# Substitutions in a nanobody against a Teratosphaeria chitin-binding protein

The target is a chitin-binding type-2 domain-containing protein from Teratosphaeria.

Target sequence: MLTAMVGSSSTMHFSHVLPFVLLYYASNAIACKLYWGCSCAGKVTGNIDASATQLACTEFFGTFYDPSDYTCKAITYDNRMQNCKWLGKCEERTKIYGVYKDACD

Starting nanobody, numbered sequentially like the target: EVQLVESGGGLVQPGGSLRLSCVGSGRGFFFYAMGWYRQAPGQEPEFLARIEPTGGINYADSVKGRFTISRDLAKSTVYLQMDYLKPEDTAVYYCNAARPGTGDEAWGQGTQVTVSS

Predicted structure:
Amino acid sequence: MLTAMVGSSSTMHFSHVLPFVLLYYASNAIACKLYWGCSCAGKVTGNIDASATQLACTEFFGTFYDPSDYTCKAITYDNRMQNCKWLGKCEERTKIYGVYKDACD
Amino acid sequence: EVQLVESGGGLVQPGGSLRLSCVGSGRGFFFYAMGWYRQAPGQEPEFLARIEPTGGINYADSVKGRFTISRDLAKSTVYLQMDYLKPEDTAVYYCNAARPGTGDEAWGQGTQVTVSS
């Protein structure tokens, strides 16, 4: 069951407030989260592509590429990377689509 | 941290084959170099094979051409396929996982392989 944050979206209604119905659904959707470190990995093989990771890393403020473990790392808590945006940059910067997945932790 | 459990060891005749499995638990399995080592009684531990996070593979000369390392990251598992086994391959085989740059390292408990007629 997926619950809206905060609480039910108590829909802000104006002067004629209608009752709201909270509808819960089971979801298979992958939630995007924030991570301290990310790499571009092949979707099938799981192998980290170090060059793609370096390129994607240039797109995130407050991060640096660590060649010792092939990751892009955030410097501060506020610079953490959203894995869904990270995957987008793996593809955008390489112009290779449908091949990568994000490897974040 | 990663915890590792080996399986697949046993008794096999010379010329036979075995496949060892090493199942990892824990997070971040993509970031670990995975490898296999062995130690026979009275011998020093010996490196056999390693697969890097990038997919690069290295083998010891003693097993090159006979042993094959592979992994299935969806199952958090690394394999060692051992073909054309010889009595000299008799040892306890250990799986190792190490995250480059962090000093994080884990070893499995070992699985016995005995090659004997």

All structures and binding effects here are computed predictions, not experimental measurements.

## F31T and R99K

What happens with threonine at CDR1 position 31 and lysine at CDR3 position 99?

Result: Predicted affinity falls sharply, and no reliable pose emerges. In the parent sequence, binder Phe31 packs against target Ile48, Thr71 and residues 103 to 105, while binder Arg99 forms salt bridges with target Asp69 and Asp105. Threonine covers less surface and lysine offers fewer hydrogen bonds, so either could be responsible.

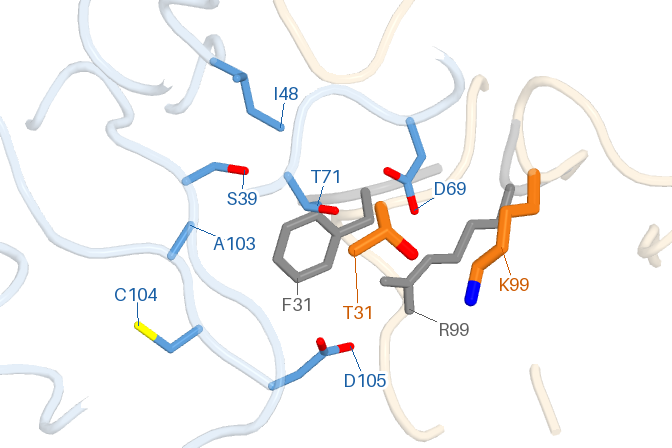
F31T and R99K near target Ile48, Asp69 and Asp105, with old side chains gray, new ones orange and target residues blue. Only one of the repeated predictions is pictured each time, with dashes for its possible hydrogen bonds; the text follows the consensus of the predictions, so the two can differ.

## G55Y and P100H

How does the nanobody respond to tyrosine in CDR2 and histidine in CDR3?

Result: Computed binding goes far down, leaving no dependable pose. Binder Gly55 originally grazes target Asn47, and binder Pro100 rests against target Asp69. Either larger side chain might crowd the interface.

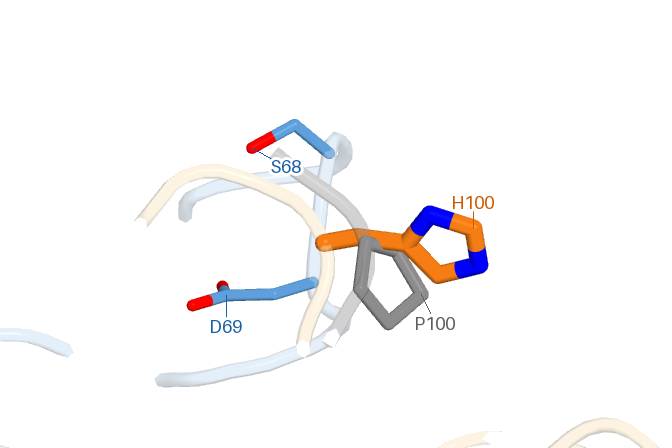
P100H beside target Ser68 and Asp69.

## G28K and F30Y

What follows from adding a lysine and an aromatic hydroxyl to CDR1?

Result: This candidate comes out ahead in the prediction and becomes the parent sequence. Binder Tyr30 keeps phenylalanine's packing on target Gly46, Lys101 and Ala103, adding contact with Ala41 and a hydrogen bond to Lys101. Binder position 28 makes no lasting contact before or after, so tyrosine is the likelier contributor, though it is not tested alone.

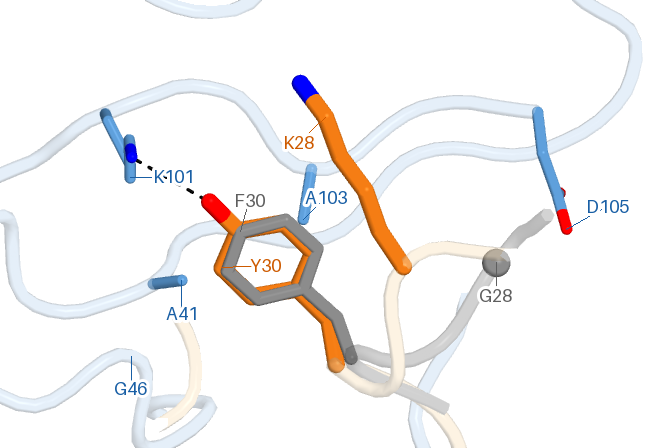
F30Y and G28K with target Ala41, Gly46, Lys101 and Ala103.

## A33S

Does serine in place of alanine matter in CDR1?

Result: Predicted affinity is essentially unchanged, and the parent sequence stays. Neither residue steadily touches the target, which may explain the indifference.

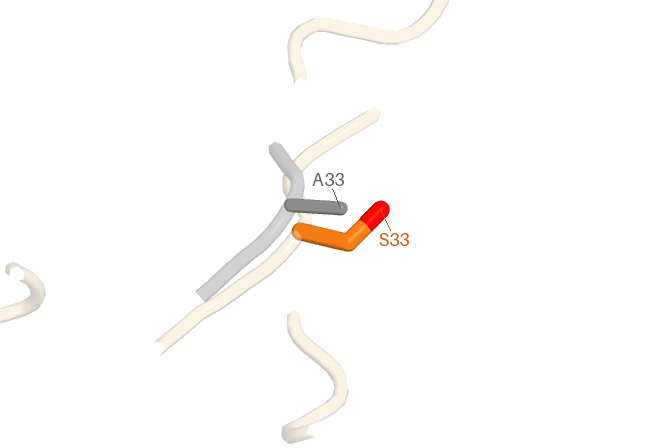
A33S, with no target residue close enough to draw.

## K28G and F31S

What if CDR1 regains its glycine and takes serine at position 31?

Result: The candidate lands far behind in the prediction, without a credible pose. Binder Lys28 has no steady contact to lose, whereas Phe31 spans the target from Ile48 to Asp105. Removing that ring is the more plausible cause.

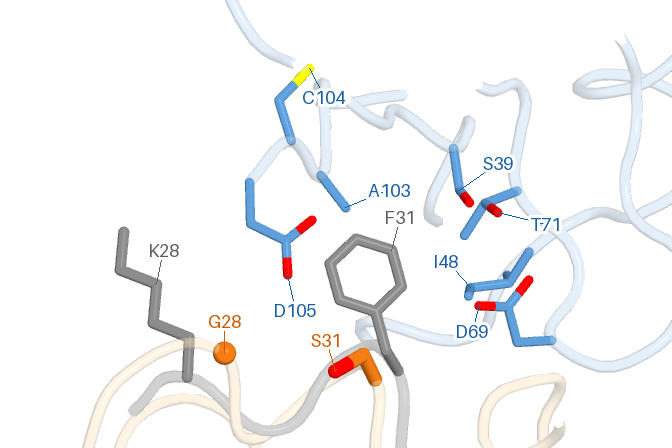
F31S and K28G with target Ile48, Thr71 and Ala103.

## T54Q

How does a longer polar side chain fare in CDR2?

Result: Computed binding goes down. Binder Gln54 packs on target Tyr70 as threonine does, but the hydrogen bond from binder Tyr30 to target Lys101 disappears. The longer side chain may shift how the nanobody sits.

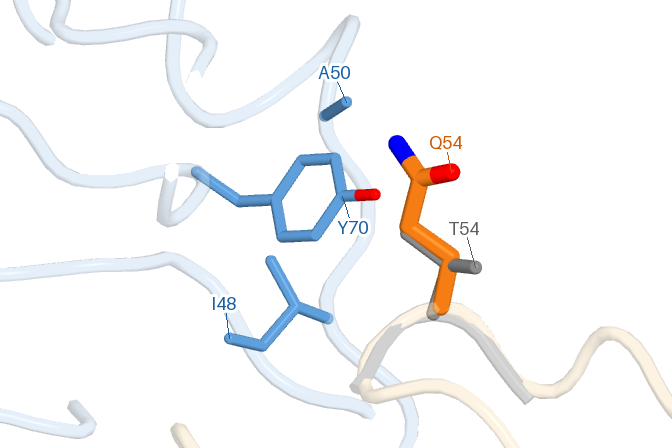
T54Q near target Ile48, Ala50 and Tyr70.

## G55L and P100D

What do leucine in CDR2 and aspartate in CDR3 do together?

Result: Predicted affinity falls steeply, with no trustworthy pose. In the parent sequence, binder Gly55 only brushes target Asn47, and binder Pro100 brushes target Ser68 and Asp69. Leucine may lack room, or the new aspartate may repel Asp69.

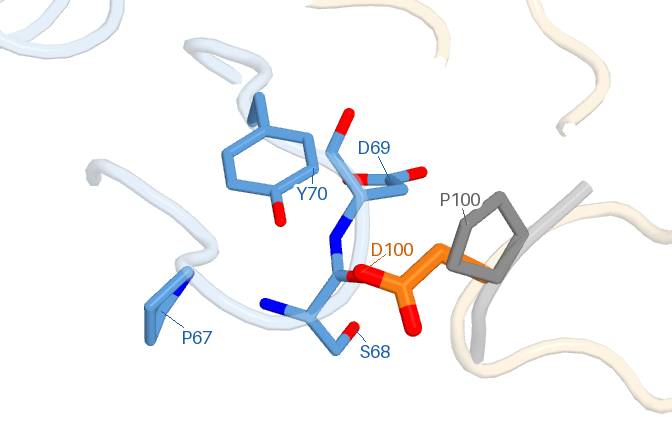
P100D beside target Ser68, Asp69 and Tyr70.

## P100N

And what about asparagine alone at this CDR3 position?

Result: Predicted affinity rises, and P100N is carried forward. Where proline hardly reaches the target, binder Asn100 packs on target Ser68 and forms a backbone hydrogen bond with it. Binder Arg99 gains packing on target Asp69, although it also nears the like-charged target Lys73. A modest, neutral side chain with a freer backbone seems to suit this target loop.

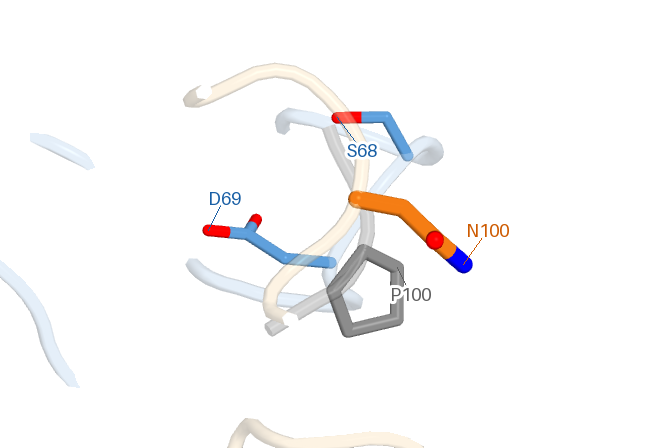
P100N beside target Ser68 and Asp69.

## T54L

How does a hydrophobic leucine compare with threonine in CDR2?

Result: It comes out far behind in the prediction, and no reliable pose is found. Binder Thr54 packs on target Tyr70 in the parent sequence. Since glutamine also loses ground, the space there may suit a shorter side chain.

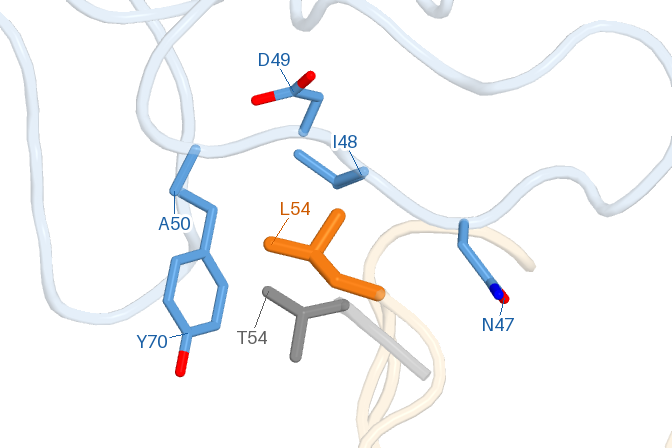
T54L near target Ile48, Asp49 and Tyr70.

## Y30G

What happens when CDR1 position 30 has no side chain?

Result: Computed binding goes down heavily, and the pose becomes uncertain. Binder Tyr30 supplies packing on target Gly46 and Ala103 and a hydrogen bond to Lys101. Glycine removes the ring and probably loosens the loop too.

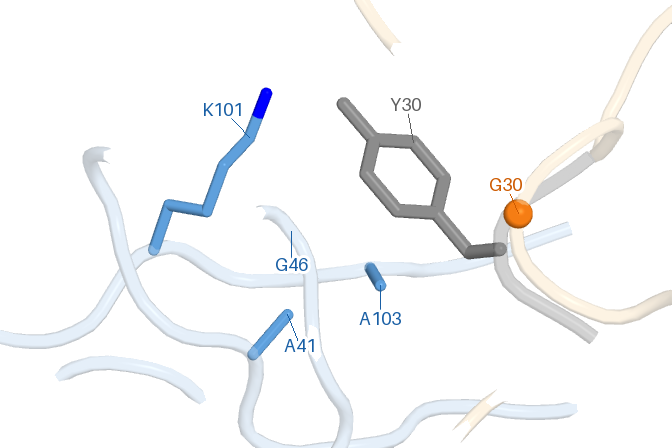
Y30G with target Gly46, Lys101 and Ala103.

## T54A and N100Y

What comes of a smaller residue in CDR2 and a larger one in CDR3?

Result: Predicted affinity falls a long way. Binder Ala54 still touches target Tyr70, and binder Tyr100 still touches target Ser68, but the backbone hydrogen bond to Ser68 is gone. That loss may contribute, though the contacts do not fully explain so large a drop.

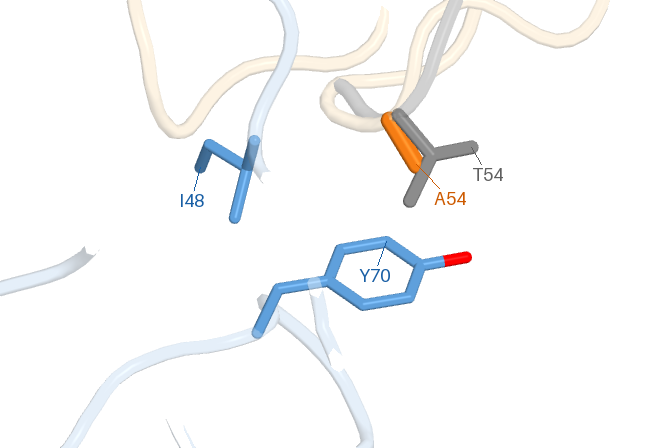
T54A near target Ile48 and Tyr70.

## P53L

What is the effect of exchanging the CDR2 proline for leucine?

Result: Computed binding goes sharply down, with no convincing pose. Binder Pro53 packs on target Ile48 and Tyr70, and its backbone hydrogen-bonds to that of Ile48. Proline's compact, rigid ring probably holds this pairing in place.

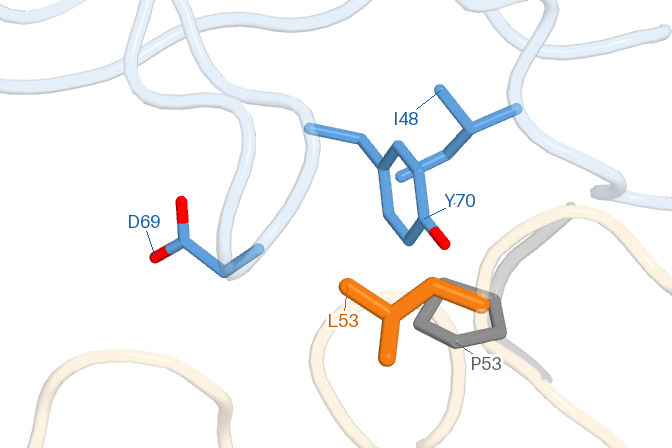
P53L among target Ile48, Asp69 and Tyr70.

## F31W and A33S

How does CDR1 fare with tryptophan at position 31 and serine at 33?

Result: The pair comes out ahead in the prediction, and both substitutions join the parent sequence. Binder Trp31 keeps phenylalanine's packing except on target Thr71 and adds a hydrogen bond to target Ser39, presumably through its ring NH. Ser33 makes no steady contact and was neutral alone, which points to tryptophan.

Elsewhere, binder Lys28 gains a hydrogen bond to the target's Cys104 backbone, and binder Arg99 gains one to target Thr71. Binder Asn100 loses its packing on target Ser68.

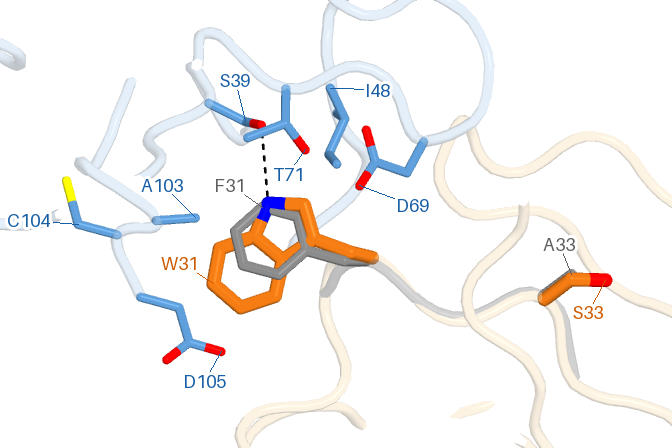
F31W and A33S with target Ser39, Ile48, Thr71 and Cys104.

## R99N and T102F

What if CDR3 takes asparagine at position 99 and phenylalanine at 102?

Result: Predicted affinity falls drastically, and no dependable pose remains. Asparagine cannot replace the salt bridges from binder Arg99 to target Asp69 and Asp105. That is the likelier problem, although phenylalanine also adds bulk where binder Thr102 just grazes Asp69.

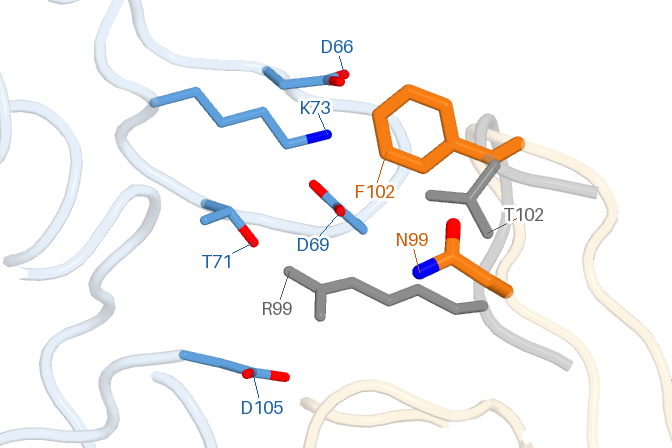
R99N and T102F near target Asp69, Thr71 and Asp105.

## Y30N and G55S

How do small polar residues perform at these CDR1 and CDR2 positions?

Result: The candidate finishes far behind in the prediction, lacking a credible pose. Asparagine probably cannot cover target Ala41, Gly46, Lys101 and Ala103 as binder Tyr30 does. Replacing binder Gly55, near target Asn47, may also contribute.

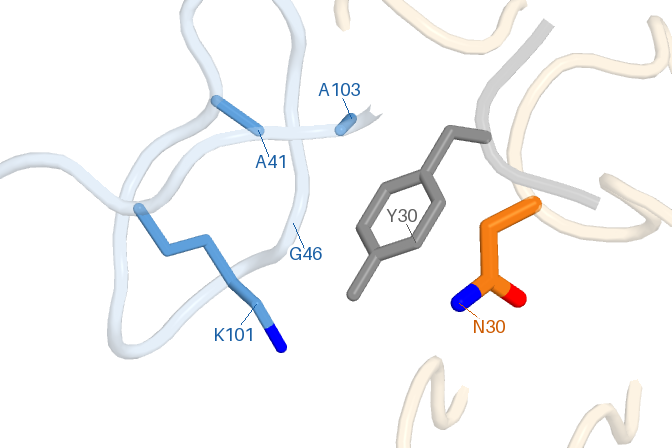
Y30N with target Ala41, Gly46, Lys101 and Ala103.

## Y30F and W31F

What happens when both of these CDR1 residues return to phenylalanine?

Result: Computed binding goes down. The rings preserve the packing, but their hydrogen bonds to target Lys101 and Ser39 vanish, as does the one from binder Arg99 to target Thr71. The polar groups on the rings therefore seem useful, though their separate shares are unknown.

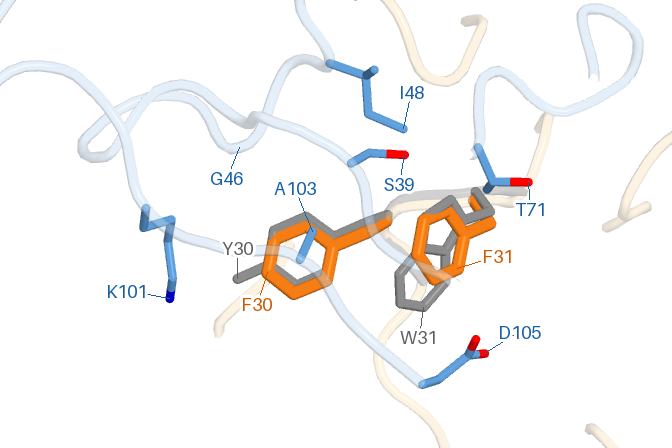
W31F and Y30F with target Ser39, Ile48, Lys101 and Ala103.

## The resulting design

The best design carries G28K, F30Y, F31W, A33S and P100N. It comes out far ahead of the start in the prediction, with a confidently modelled interface.

Final sequence: EVQLVESGGGLVQPGGSLRLSCVGSGRKFYWYSMGWYRQAPGQEPEFLARIEPTGGINYADSVKGRFTISRDLAKSTVYLQMDYLKPEDTAVYYCNAARNGTGDEAWGQGTQVTVSS

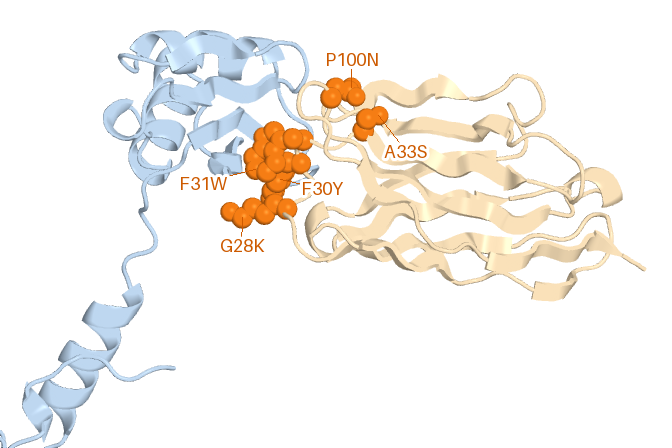
The final complex, with the target pale blue, the binder pale orange and side chains that differ from the start as orange spheres.

## What this target wants from a binder

The predictions favor two CDR1 aromatics that both pack and hydrogen-bond: Tyr30 reaching target Lys101, and Trp31 reaching target Ser39 while covering Ile48 and residues 103 to 105. Binder Lys28 adds a bond to the target's Cys104 backbone, while position 33 accepts alanine or serine.

In CDR2, they favor Pro53 pairing with the target's Ile48 backbone and a compact Thr54 against target Tyr70. In CDR3, they favor Arg99 bridging target Asp69 and Asp105, with Asn100 beside target Ser68. Framework Arg71 and Leu73 contact target Asn47 and Gly46, respectively, but are untested.

The predictions argue against small residues at binder positions 30 and 31 and longer ones at 53 and 54. Replacing binder Gly55 or Arg99, or putting a bulky or acidic residue at 100, also looks risky, although that evidence comes only from paired substitutions.